The target is an ArnR1-like winged helix-turn-helix domain-containing protein from Sulfolobaceae, possibly a single domain of it: MSKELKGIPMYKILAYLRKKREAKTIIEISEGANIPYNTVRDNIYKLMALGAVTYADGKYIITEKGEQILNEFIKQIESLKELVNP

The starting design is a 63-residue minibinder: NPPSSSLSPAELLAKAIDVFSAYVKGDPDGEEKLAEFYEESSEEEFDAALDRLIELVEEMLAQ

The site combines the target's N-terminal region, including I8, Y11 and K12, with a helical stretch carrying F73, I77, L80 and V84. The binder meets it with helices 1 and 3. Each round makes replacements in the current lead, the best binder so far. All structures and binding outcomes here are computed, not measured.

What follows from I to K at position 17 and V to R at position 57?

Prediction: The variant ranks far worse. In the starting design, I17 on helix 1 lies against target L80, K81 and V84, and V57 on helix 3 against target F73 and I77. Charges probably suit these largely nonpolar patches poorly, but the variant has no reliable pose to inspect.

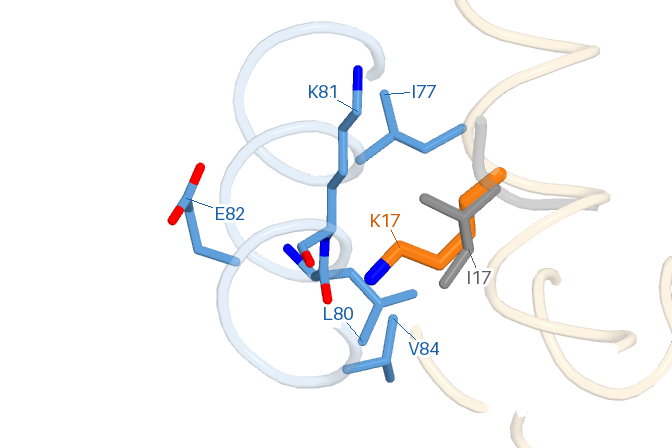
I to K at position 17, laid onto the earlier pose, with the old side chain gray, the new one orange and target residues including L80, K81 and V84 blue. Only one of the repeated predictions is pictured each time, with dashes for its possible hydrogen bonds; only those that persist from model to model count as bonds in the text.

How does the design fare with D to N at position 51 and L to M at position 53?

Prediction: Computed binding goes up, and this becomes the current lead. On helix 3, position 51 still grazes target K6 and position 53 still rests on target I77. The contacts explain neither the gain nor which replacement supplies it.

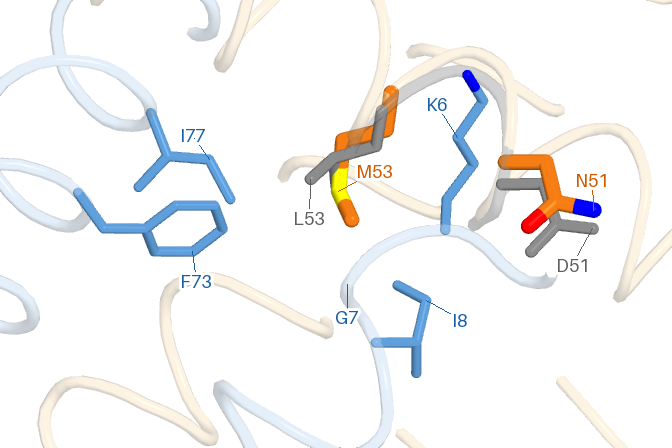
L to M at position 53 and D to N at position 51, near target K6 and I77.

What does L to M at position 50 do?

Prediction: It outperforms the current lead in silico and is kept. Here the leucine on helix 3 touches target I8, while methionine reaches L5 too. A flexible nonpolar chain may fit better beside this loop, although the L5 contact comes and goes between models.

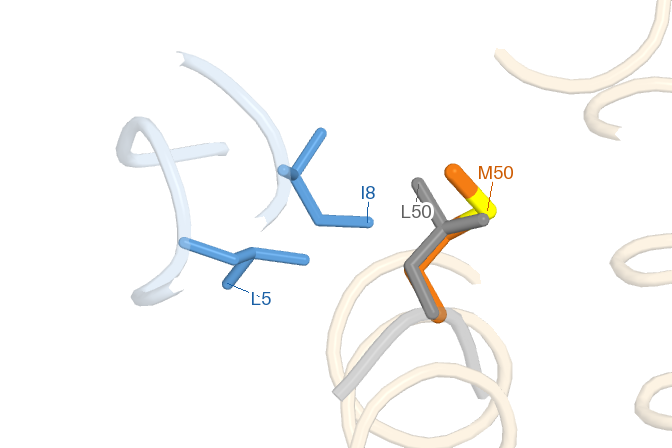
L to M at position 50, beside target L5 and I8.

What about V to L at position 57?

Prediction: This is expected to hurt, so valine stays. Leucine keeps target F73 and I77 and adds Q76 and L80, and binder Y23 gains a hydrogen bond to the target K12 backbone. However, binder M53 leaves target I77, and binder K25 stops packing against target E78. The larger side chain may disturb its neighbours' fit.

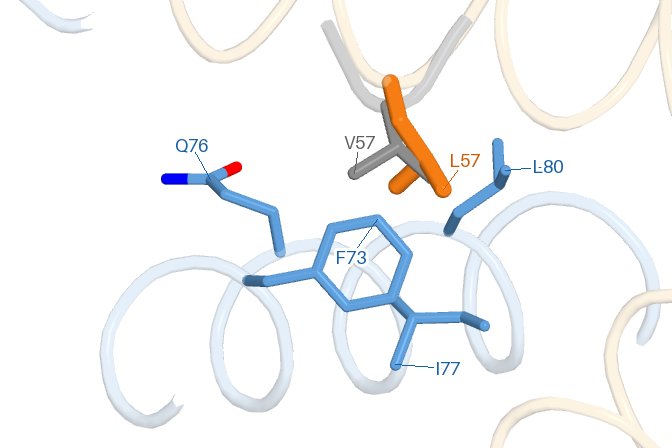
V to L at position 57, with target F73, Q76, I77 and L80.

Where do N to D at position 51 and I to V at position 54 leave the design?

Prediction: It ranks worse, and the pair is dropped. Binder N51 touches target L5 in the current lead, whereas aspartate finds no lasting partner. Binder I54 spans target G7, I8, Y11 and F73, but the shorter valine reaches only I8. Either loss could matter.

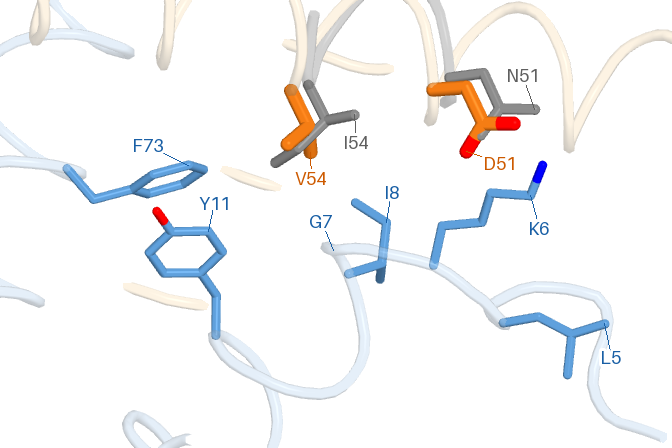
I to V at position 54 and N to D at position 51, near target L5, I8, Y11 and F73.

What is the effect of L to R at position 34?

Prediction: Computed binding drops sharply, and leucine stays. L34, on helix 2, only brushes target K12, and arginine makes no stable contact. Yet binder S21, K25 and I54 lose packing against target I77, E78 and Y11, respectively. The leucine may support the arrangement of the binding helices.

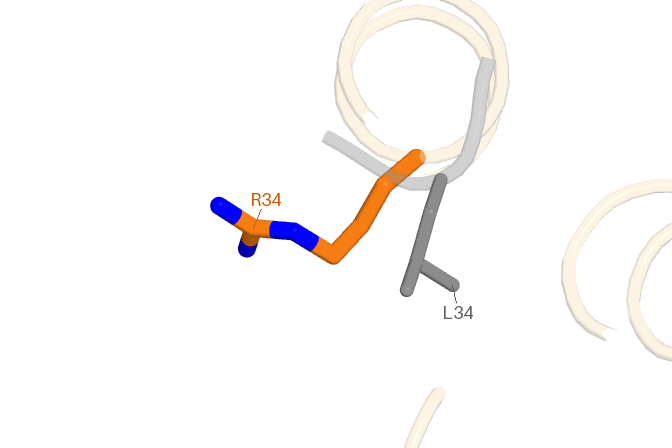
L to R at position 34, with the old binder laid onto the new pose.

How do D to N at position 47 and N to D at position 51 compare with the current lead?

Prediction: They rank about level and are not adopted. Binder position 47 gives up faint contact with target S2 and L5, and position 51 lets go of L5. These loop contacts appear to count for little.

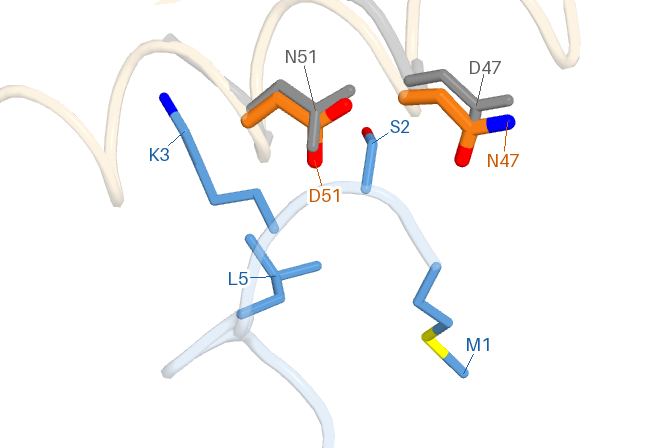
D to N at position 47 and N to D at position 51, near target S2 and L5.

And S to T at position 21 with D to S at position 47?

Prediction: Computed binding is essentially unchanged, so the current lead stands. On helix 1, threonine meets target I77 as serine does. Binder position 47 again loses its light touch on the target loop at no apparent cost.

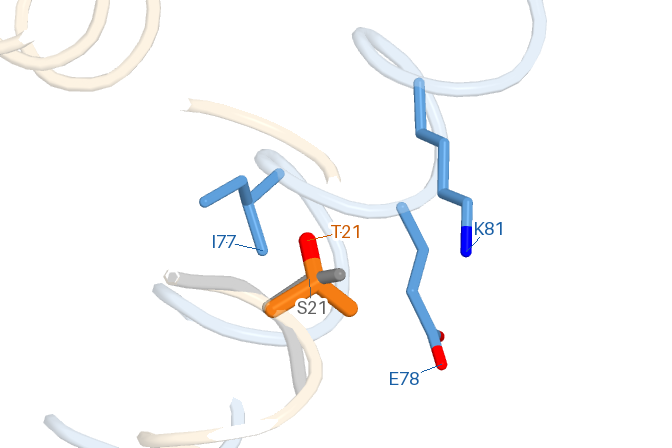
S to T at position 21, beside target I77, E78 and K81.

What comes of I to T at position 17 and S to A at position 21?

Prediction: The pair ranks better, and both are carried forward. Binder T17 retains target L80, K81 and V84, and A21 retains target I77. Binder L13 now reaches target V84 and N51 hydrogen-bonds to the target E4 backbone, though binder K25 nears the like charge of target K81. Alanine may suit its nonpolar partner, and smaller side chains may let helix 1 settle, but this round cannot separate the two replacements.

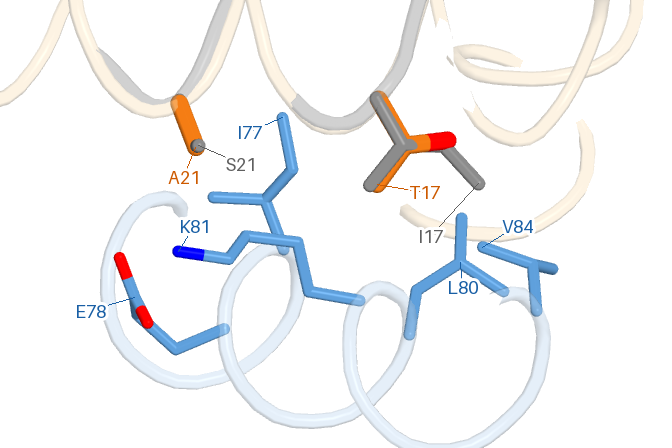
I to T at position 17 and S to A at position 21, with target I77, L80, K81 and V84.

How does the design respond to A to T at position 14 and Y to W at position 23?

Prediction: It underperforms in silico, and neither is kept. On helix 1, T14 stays against target V84 and adds a hydrogen bond to its backbone. Tryptophan holds target K12 but loses the tyrosine's contact with A15. The bulkier ring may fit less well, though either replacement could be responsible.

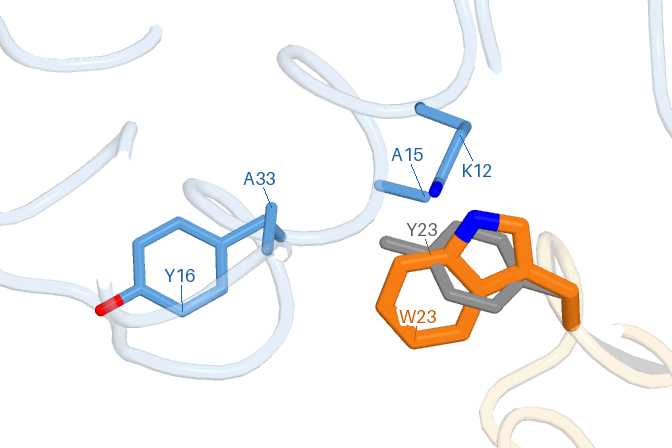
Y to W at position 23, near target K12 and A15.

What happens with A to V at position 14 and K to M at position 25?

Prediction: Computed binding goes down, leaving the current lead in place. Valine reaches target N85 as well as V84, but binder T17 loses V84. Methionine lies along target I74 and E78 as lysine does, without the salt bridge to E78. Crowding and the missing charge are both plausible causes.

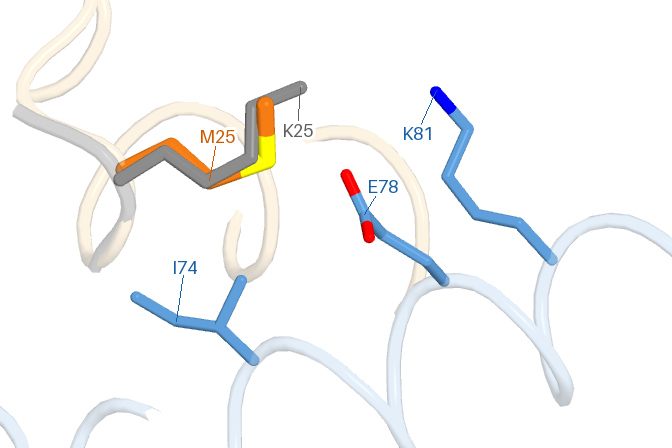
K to M at position 25, with target I74, E78 and K81.

What of M to L at position 53 together with M to I at position 60?

Prediction: The pair is expected to hurt badly and is discarded. Position 53 still touches target I77. Binder M60, late in helix 3, covers target Q76, S79 and L80, while isoleucine meets only Q76, and binder L61 loses target F73. Shorter reach may contribute, but the reversal at position 53 could too.

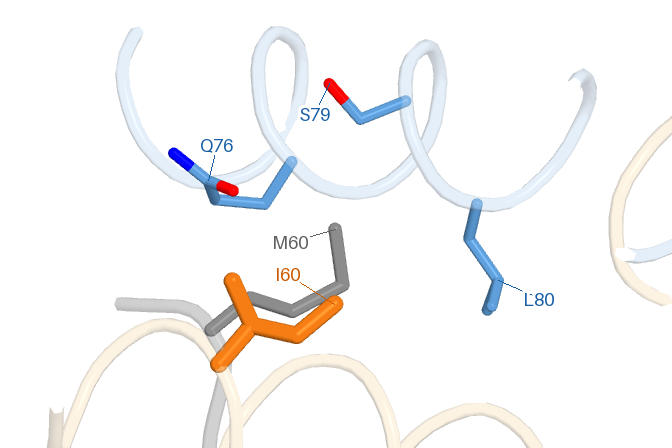
M to I at position 60, beside target Q76, S79 and L80.

Where do D to A at position 18 and L to F at position 56 rank?

Prediction: They roughly tie with the current lead, which stays. Alanine on helix 1 rests on target K81, which aspartate only skims in the current lead. Phenylalanine on helix 3 meets target L80 just as leucine does, so the ring finds no new partner.

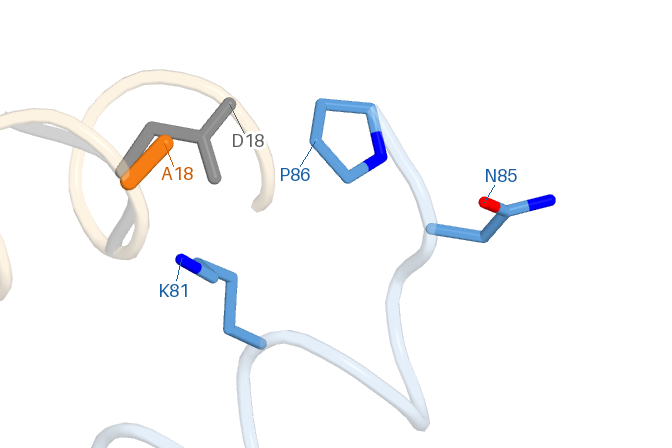
D to A at position 18, near target K81 and N85.

What does M to H at position 60 do on its own?

Prediction: It ranks worse, and methionine remains. Histidine keeps target Q76 but misses S79 and L80, and binder L61 again loses target F73. The resemblance to isoleucine suggests that this spot favors a long, flexible chain.

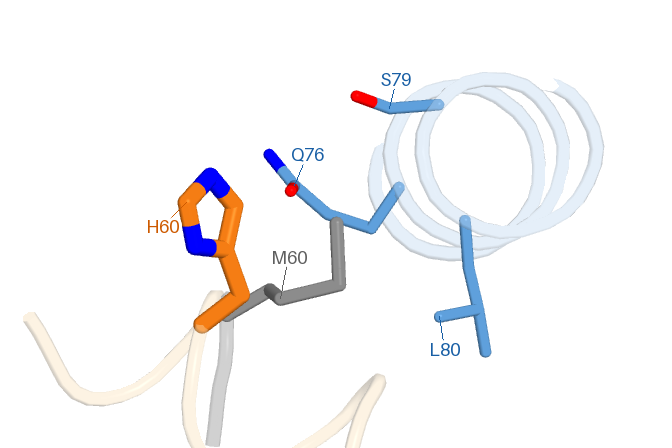
M to H at position 60, with target Q76, S79 and L80.

What results from F to S at position 20 and D to M at position 27?

Prediction: The variant underperforms heavily in silico and is set aside. Binder F20, on helix 1, sits among target I8, Y11, K12, F73 and I77, joining both parts of the site. Serine only grazes I8 and I77, and the pose moves. Loop position 27 has no steady contact either way, so the lost ring is the likelier cause, though it is not tested alone here.

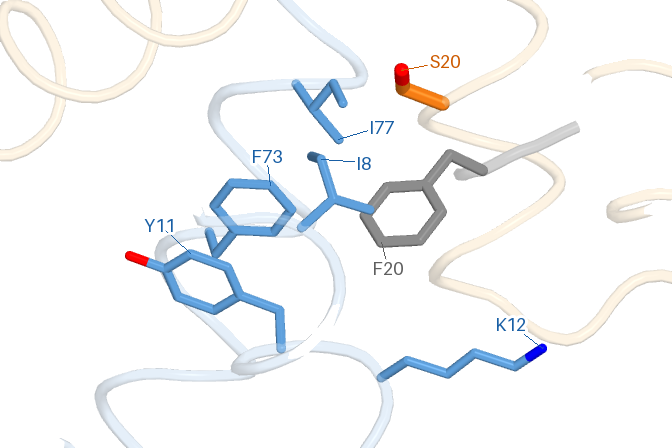
F to S at position 20, among target I8, Y11, K12, F73 and I77.

How do M to R at position 60 and L to I at position 61 fare?

Prediction: Computed binding holds about steady, and the current lead is retained. Arginine gives up target L80 but hydrogen-bonds to Q76 and S79, consistent with a need for reach. Isoleucine preserves the leucine's contacts with target E72, F73 and Q76. Binder E58 also gains a hydrogen bond to target Y11, without a net advantage.

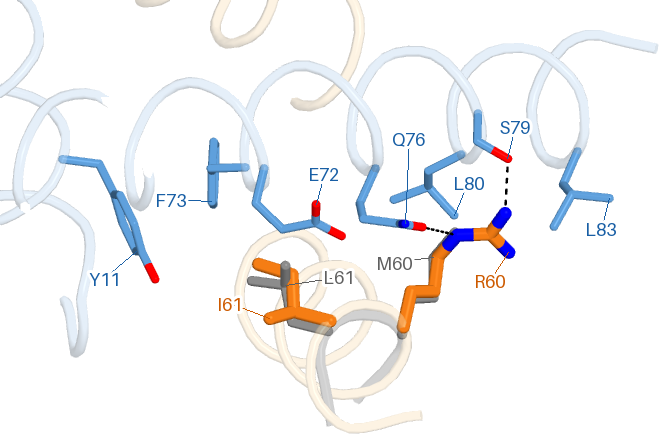
M to R at position 60 and L to I at position 61, near target E72, F73, Q76 and S79.

What about L to D at position 56 and L to Q at position 61?

Prediction: These are expected to hurt and are not kept. Aspartate still lies against target L80, putting a charge beside a nonpolar side chain. Glutamine keeps target Q76 but loses E72 and F73. Both plausibly weaken the nonpolar packing of helix 3.

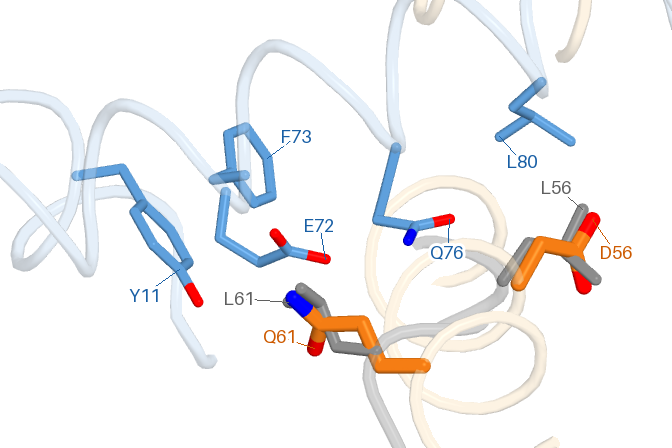
L to Q at position 61 and L to D at position 56, with target E72, F73, Q76 and L80.

What follows from F to E at position 20?

Prediction: Computed binding falls steeply, so phenylalanine stays. Glutamate hardly reaches target I8 and K12, the binder shifts, and its T17, Y23 and K25 each lose some packing. This lone replacement shows the importance of F20 in the model, probably because its ring fills a hydrophobic patch that neither serine nor glutamate can.

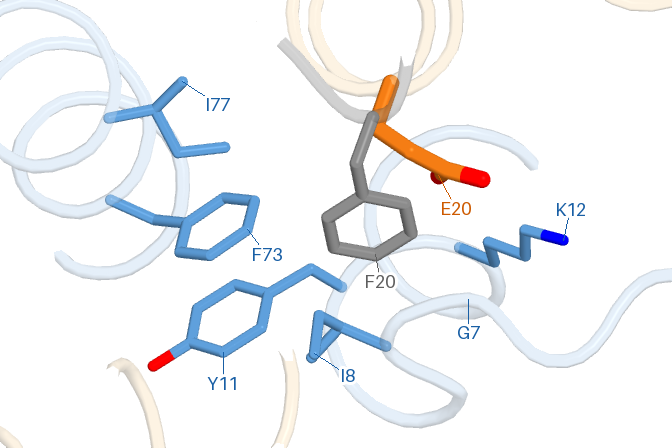
F to E at position 20, among target I8, Y11, K12, F73 and I77.

The best design overall is: NPPSSSLSPAELLAKATDVFAAYVKGDPDGEEKLAEFYEESSEEEFDAAMNRMIELVEEMLAQ

It carries I to T at position 17, S to A at position 21, L to M at position 50, D to N at position 51 and L to M at position 53. It ranks far better than the start, and its interface is predicted with confidence.

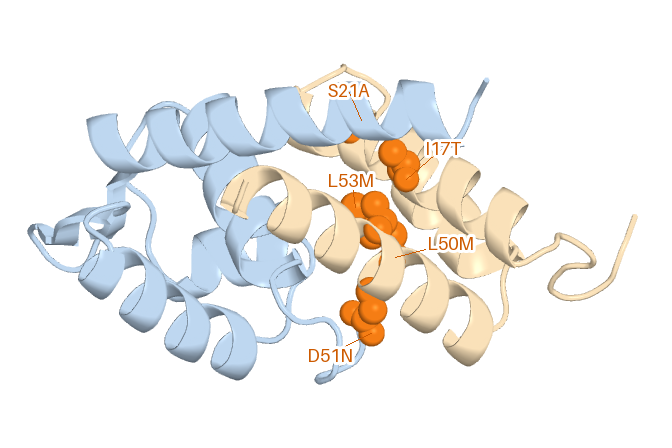
The final complex, with the target pale blue, the binder pale orange and side chains that differ from the start as orange spheres.

The predictions favor a binder with phenylalanine at position 20, set among target I8, Y11, F73 and I77. Along helix 1 they favor small T17 and A21 as a pair, with A14, Y23, V24 and the K25 salt bridge to target E78 retained. On helix 3 they favor a nonpolar face of M50, M53 (gained alongside N51), I54, L56, V57 and leucine or isoleucine at position 61, plus a long chain at position 60 that reaches target S79. Binder positions 18 and 47 appear tolerant. The predictions disfavor small or charged polar residues at position 20, extra bulk at 57, arginine at 34, and the paired polar replacements at 17 and 57 or at 56 and 61.